# Designing a minibinder against a bacterial acetyltransferase

The target is a bacterial acetyltransferase, or possibly one domain of it.

Target sequence: MKQKMTGFHLDGENHWVAELECGHRQHVRHEPPWMERPWVLTEEGRRSRLGIELDCRRCDEVGHAVAEAVREALAAAARQAYEEAGLSGLCAEGRWELALDAIRATGLTSAIHRALTRPQ

Starting binder sequence: QARSSRSREELEIEIELLENEMENQWDDIKAEMKRSGASPEELQAQKAKLMAAYQEKIEALQQ

This is the structural model for those sequences.
Amino acid sequence: MKQKMTGFHLDGENHWVAELECGHRQHVRHEPPWMERPWVLTEEGRRSRLGIELDCRRCDEVGHAVAEAVREALAAAARQAYEEAGLSGLCAEGRWELALDAIRATGLTSAIHRALTRPQ
Amino acid sequence: QARSSRSREELEIEIELLENEMENQWDDIKAEMKRSGASPEELQAQKAKLMAAYQEKIEALQQ
């Protein structure tokens, strides 16, 4: 997901980090011989990069985590409703309709919140 | 044998994308190895392997 660079800071190992508009961070190290970003070493160079977009991997990871958590919650709700309807004597079509109703009625806030607040 | 080629600006953008990918890979590897108790020597060896792999990708873009 594209996010604009809004600032820069040094981490605890004295490596440069870009701050992104989403609140996530991206290392932009200058560490010769293989990570050469001379622009990051000067205030002028850093200022010239403000507003330029980077792909934020963390936003992508969070989005996939939320999608997976939601998918799992809906599948669980559908499975449980189908099984309970079967125990109550409903035919397969009736069980299917109750499973669909469970999908539509399932609150997603807990699954979304859990996925958004995981430290990893 | 006219093949499309990238402009200097397009090439610089693609190299920067590879460097950012390398940053993310190194951050992940370093975090995992530290959790498993890896020595600084093991960390440096893994960093060198990652660097060599990405250097090959960057060199391929420049050809």

All structures and binding effects described here come from computation, not from measurement.

## Step 1

Problem: What does Glu23Tyr + Met51Val, one substitution in each binder helix, do to the starting design?

Solution: The pair is predicted to be severely damaging, and the binder cannot be placed reliably. Glu23 forms salt bridges with the target's Arg29 and Arg37, which neutral tyrosine cannot replace, while Met51 rests against the target's Trp34. Either loss could matter. The starting design remains the baseline.

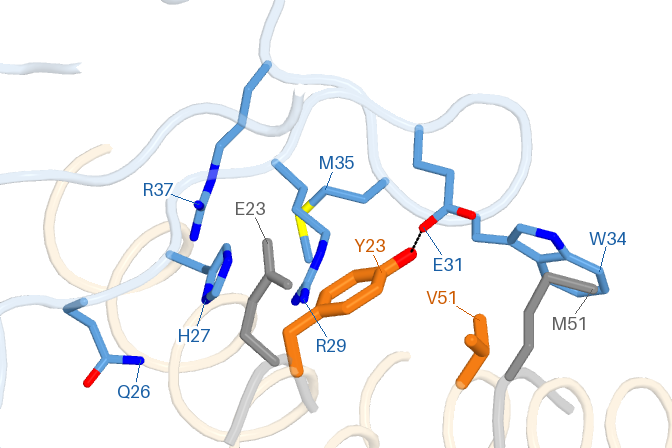
Glu23Tyr + Met51Val near target Arg29, Trp34 and Arg37, with old side chains gray, new ones orange and target residues blue. These views use one predicted model apiece and draw its polar contacts as dashes; the text follows the consensus of the predictions, so the two can differ.

## Step 2

Problem: How does Asp27Glu, in the binder's first helix, affect the interface?

Solution: Computed binding goes down, so Asp27 stays. Aspartate hydrogen-bonds to the target's His27 and pairs with its Arg29, whereas glutamate only grazes both. The charge is the same, so the extra methylene probably carries the carboxylate out of position.

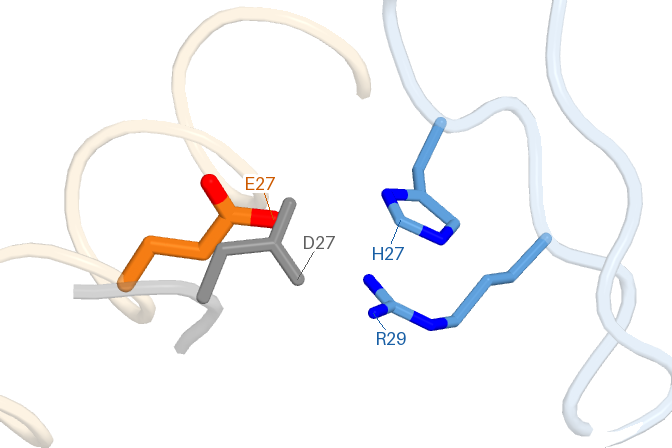
Asp27Glu beside target His27 and Arg29.

## Step 3

Problem: What follows from Glu19Leu + Ala38Ser, in the binder's first helix and the loop after it?

Solution: The modelled interface improves, and this becomes the baseline. Glu19 hardly reaches the target's Arg37, but leucine lies against it, plausibly using arginine's hydrocarbon stem. The binder's Glu16 also gains a salt bridge to Arg37, although its Lys34 loses one to target Glu13. Residue 38 makes no lasting contact in either form, so Leu19 is the likelier cause, though it is not tested alone.

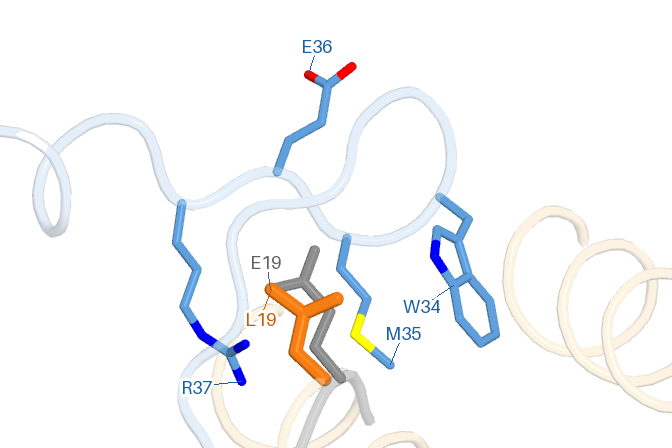
Glu19Leu near target Met35, Glu36 and Arg37.

## Step 4

Problem: What happens with Lys30Arg in the first helix?

Solution: It is predicted to be tolerated, with no clear gain, and Lys30 stays. Both residues form a salt bridge with the target's Glu13, and both sit near the like charge of its Arg29. Either cation seems to strike the same bargain.

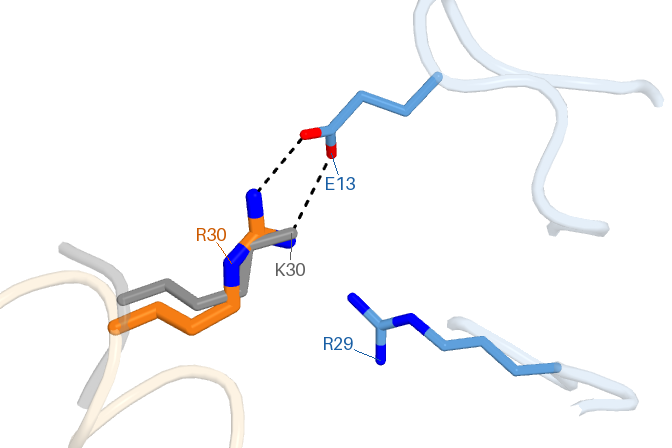
Lys30Arg with target Glu13 and Arg29.

## Step 5

Problem: How does the binder respond to Asn20Trp in the first helix?

Solution: It is predicted to bind worse, and the baseline stands. Asn20 hydrogen-bonds to the target's Gln26 and the backbone of its Asp55. Tryptophan instead touches target Met5, Val28 and Leu54, while the binder's Trp26 loses contact with target Met35. The large ring may disturb how the helix sits, outweighing its new hydrophobic contacts.

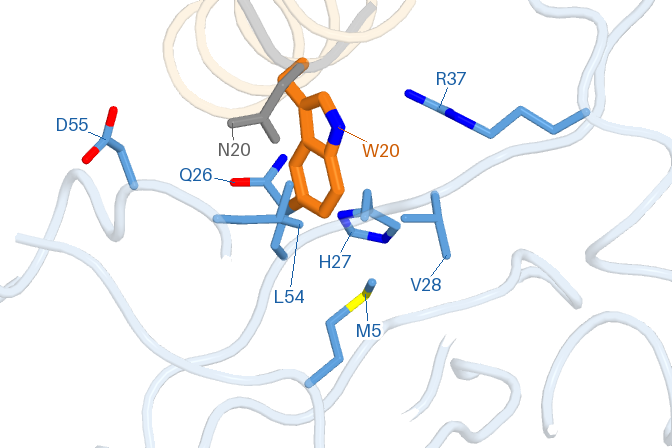
Asn20Trp among target Met5, Gln26, Val28, Leu54 and Asp55.

## Step 6

Problem: What is the effect of Asn24Phe + Asp27Leu, about one helical turn apart?

Solution: The predicted effect is strongly negative, and the pair is dropped. Asn24 and Asp27 hydrogen-bond to the target's Gln26 and His27, and Asp27 also pairs with its Arg29. Hydrophobic side chains can do none of this. The binder adopts a different pose, with Phe24 finding no stable partner and Leu27 just brushing target Glu13.

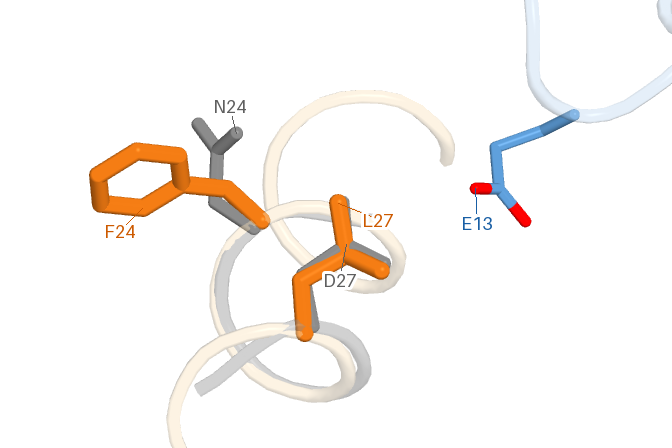
Asn24Phe + Asp27Leu with target Glu13, the old binder superimposed on the new pose.

## Step 7

Problem: What does Met22Leu do in the first helix?

Solution: Computed binding goes up, and Leu22 joins the baseline. Both side chains nestle against the target's Trp34 and Met35, so the contacts do not explain the gain. Leucine is less flexible and may give up less freedom on meeting this hydrophobic patch.

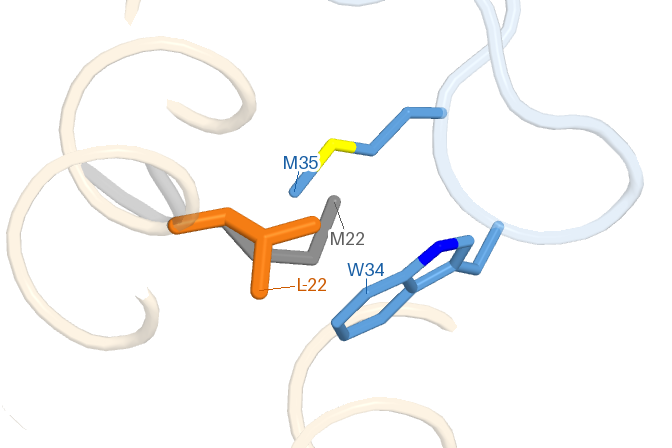
Met22Leu against target Trp34 and Met35.

## Step 8

Problem: How does the neighbouring substitution, Glu23Leu, fare?

Solution: The binder is predicted to bind far worse, with no dependable placement, so Glu23 stays. Leucine offers hydrocarbon surface, but cannot pair with the target's Arg29 and Arg37 or accept a hydrogen bond from the Arg29 backbone. This single substitution suggests that the carboxylate anchors the interface.

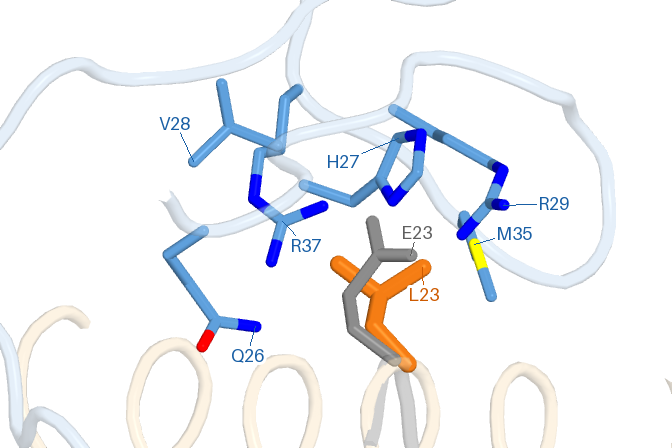
Glu23Leu near target Arg29 and Arg37, the variant overlaid on the earlier pose.

## Step 9

Problem: What about Glu23Asp at the same position?

Solution: Computed binding is essentially unchanged, and the baseline keeps Glu23. Aspartate retains the salt bridges to target Arg29 and Arg37 and the hydrogen bond to the Arg29 backbone. Nearby, the binder's Asn20 trades target Gln26 and Asp55 for Arg37. At position 23, charge appears to matter more than length.

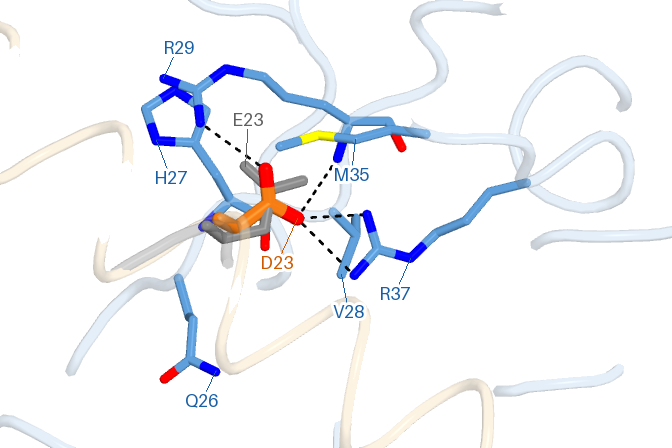
Glu23Asp with target His27, Arg29, Met35 and Arg37.

## Step 10

Problem: What comes of Leu17His + Leu50Gln, one in each helix?

Solution: The modelled interface deteriorates, and both leucines stay. Leu17 only skims the target, while His17 gains a hydrogen bond to its Asp55. However, Gln50 gives up leucine's contact with target Trp34, and the binder's Asn20 no longer nestles against target Gln26. These losses may outweigh the new bond.

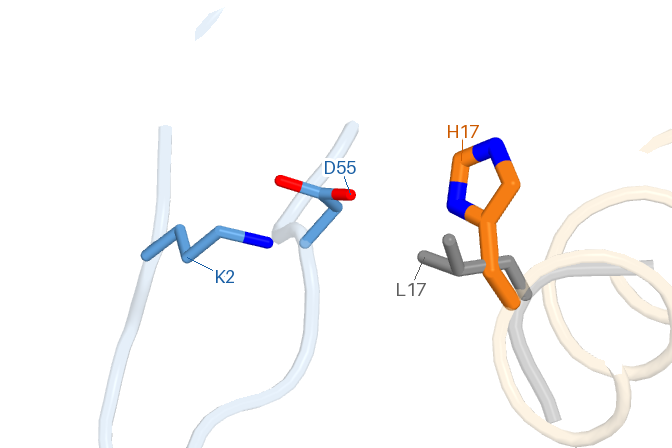
Leu17His near target Lys2 and Asp55.

## Step 11

Problem: How does the binder fare with Asn20Ile + Glu23Asp?

Solution: The pair is predicted to be advantageous and becomes the baseline. Ile20 gives up asparagine's hydrogen bonds but still leans on target Gln26, and Asp23 keeps both salt bridges while adding a backbone hydrogen bond to target Arg29. The binder's Trp26 and Asp27 settle against target Arg29 and His27, respectively.

Glu23Asp alone makes little difference in step 9, so the gain probably comes from Ile20, alone or in partnership with it. Since isoleucine also lacks those hydrogen bonds, tryptophan's trouble in step 5 is more likely its bulk.

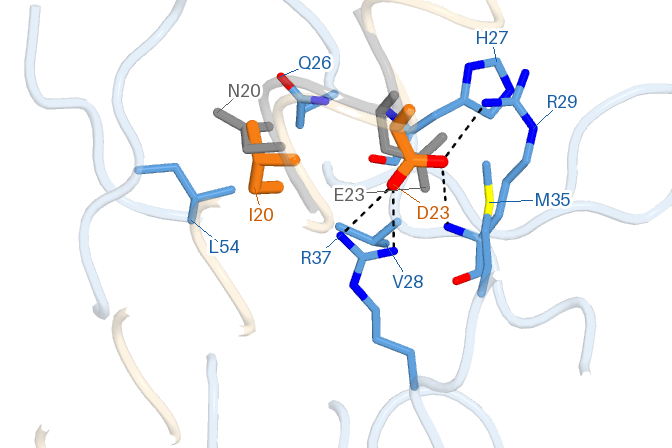
Asn20Ile + Glu23Asp near target Gln26, His27, Arg29 and Arg37.

## Step 12

Problem: What does Glu16Leu + Ile20Tyr do along the first helix?

Solution: Computed binding drops sharply, leaving no trustworthy pose, and the baseline holds. Leucine cannot reproduce Glu16's salt bridge to target Arg37 or its hydrogen bond to target Trp39. Tyrosine puts another large ring where Ile20 meets target Gln26. Either or both could be responsible.

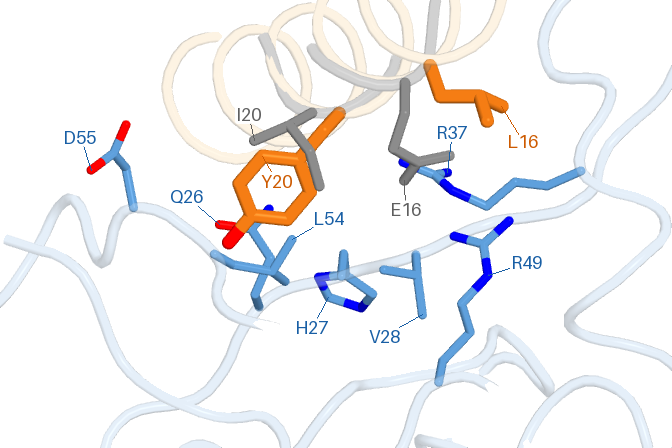
Glu16Leu + Ile20Tyr near target Gln26, Arg37 and Arg49, the variant overlaid on the earlier pose.

## Step 13

Problem: What is the result of Asp23Met + Trp26Tyr in the first helix?

Solution: The variant is predicted to bind much worse and is set aside. Met23 still touches the target's His27, Arg29 and Met35, but without aspartate's salt bridges or hydrogen bonds. Tyr26 meets target Trp34, whereas Trp26 lies against Arg29. The binder's Asp27 and Lys30 also lose their hold on target His27 and Glu13. The missing carboxylate is the likely culprit, though Tyr26 may contribute.

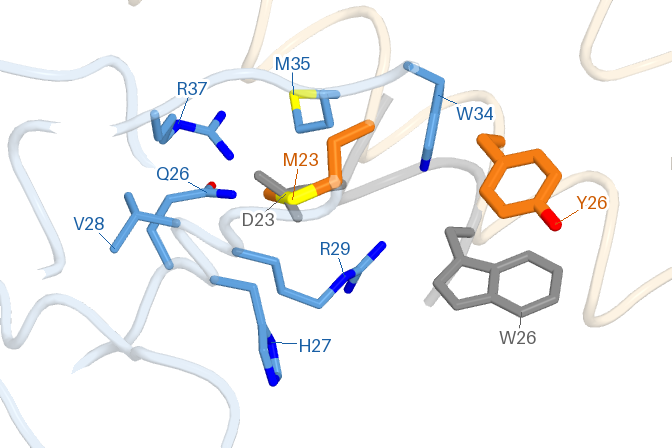
Asp23Met + Trp26Tyr near target His27, Arg29, Trp34 and Met35.

## Step 14

Problem: How does Asp23Glu + Lys30Glu affect the baseline?

Solution: The predicted effect is negative, so neither is kept. Glu23 preserves both arginine salt bridges, but Glu30 loses lysine's bridge to target Glu13, and the binder's Trp26 parts from target Arg29. Because the two acids perform alike at position 23 in step 9, the charge reversal at position 30 is the stronger suspect.

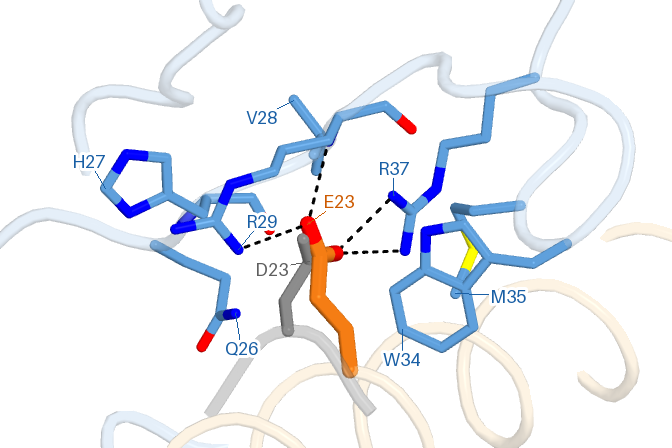
Asp23Glu with target His27, Arg29, Met35 and Arg37.

## Step 15

Problem: What happens when Leu19Asp + Asn24Asp enters the first helix?

Solution: Computed binding goes down, and the baseline is retained. Asp19 replaces leucine's packing against target Arg37 with a backbone hydrogen bond. Asp24, like asparagine, hydrogen-bonds to target Gln26 and touches Arg57. Neither acid gains a salt bridge, and the lost packing at position 19 may explain the decline.

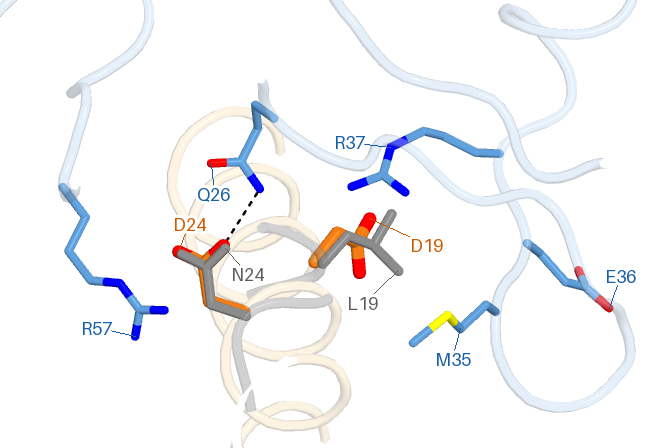
Leu19Asp + Asn24Asp near target Gln26, Arg37 and Arg57.

## Step 16

Problem: What follows from Leu19Tyr + Lys47Gln, one in each helix?

Solution: The modelled interface deteriorates badly, so both are discarded. Tyr19 rests on target Met35 rather than Arg37, to which it makes a backbone hydrogen bond. Gln47 still touches target Trp34 but loses lysine's salt bridge to Glu31. Both changes plausibly hurt, and their shares cannot be separated.

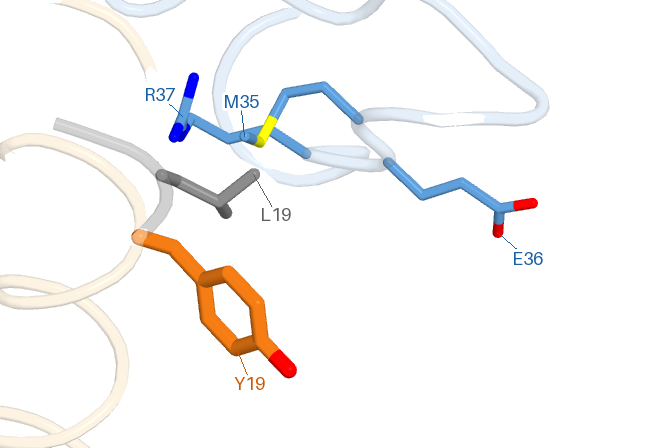
Leu19Tyr beside target Met35, Glu36 and Arg37.

## Step 17

Problem: What does Asp28Glu + Leu50Arg do, again across both helices?

Solution: The pair is predicted to be damaging and is not adopted. Either acid at position 28 pairs with target Arg57, and in this baseline neither leucine nor arginine at position 50 holds a stable contact with the target. The contacts leave the decline unexplained.

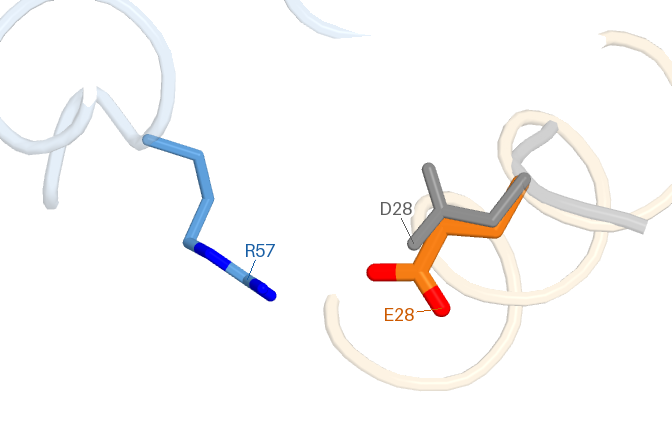
Asp28Glu with target Arg57.

## Step 18

Problem: How does Glu16Tyr + Asp28Asn fare in the first helix?

Solution: The predicted effect is strongly negative, with no reliable pose, and the baseline stays. Two negative charges disappear: Glu16's, which pairs with target Arg37, and Asp28's, which pairs with target Arg57. Losing salt bridges at both ends of this stretch probably loosens the helix's grip.

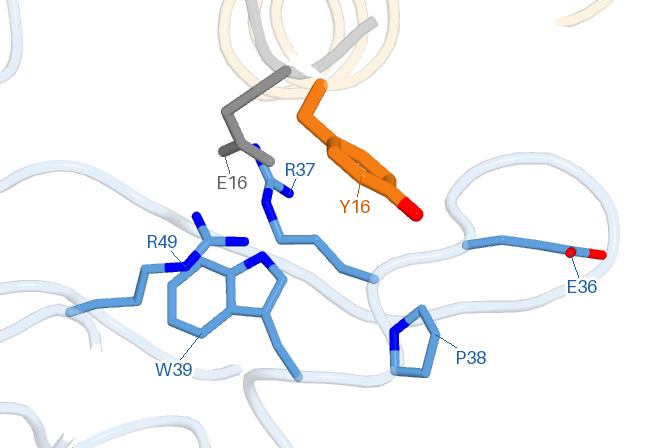
Glu16Tyr near target Arg37, Trp39 and Arg49, the variant overlaid on the earlier pose.

## Step 19

Problem: What is the effect of Asp23Ala + Asp27Glu?

Solution: Computed binding falls steeply, the binder's position becomes uncertain, and the pair is dropped. Alanine removes the carboxylate that links target Arg29 and Arg37, while glutamate lengthens the side chain serving target His27 and Arg29. Asp27Glu is already unfavorable alone in step 2, and losing the acid at position 23 probably compounds that.

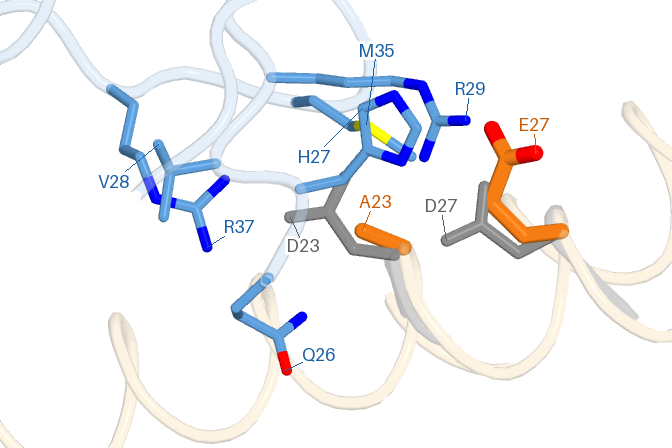
Asp23Ala + Asp27Glu near target His27, Arg29 and Arg37, the variant overlaid on the earlier pose.

## The final design

The best design is the baseline from step 11, carrying Glu19Leu + Asn20Ile + Met22Leu + Glu23Asp + Ala38Ser. It is predicted to bind far better than the starting design, with a confidently modelled interface.

Final binder sequence: QARSSRSREELEIEIELLLIELDNQWDDIKAEMKRSGSSPEELQAQKAKLMAAYQEKIEALQQ

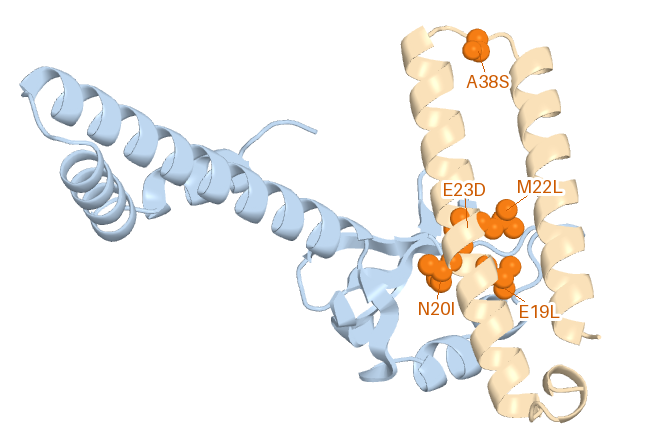
The final complex, with the target pale blue, the binder pale orange and side chains that differ from the start as orange spheres.

## What this target wants

The predictions favor a first helix that presents acids to the target's arginines. Binder position 23, between Arg29 and Arg37, takes aspartate or glutamate, and every variant with a neutral residue there is predicted to bind far worse. Position 27 prefers the shorter aspartate to meet target His27 and Arg29. The binder's Glu16 and Asp28 pair with target Arg37 and Arg57, and its Asn24 hydrogen-bonds to target Gln26, though these three are varied only in combinations.

Among these polar groups, the predictions favor medium-sized aliphatic side chains: Leu19 against target Arg37, Ile20 against Gln26, and Leu22 against Trp34 and Met35. The binder's Trp26 covers target Arg29. A cation at position 30 suits target Glu13, while in the second helix Lys47 pairs with target Glu31 and joins Met51 against Trp34.

The computed results argue against removing the anchoring acids, lengthening Asp27, putting an acid at position 19 or 30, and placing large aromatic rings at positions 19 and 20.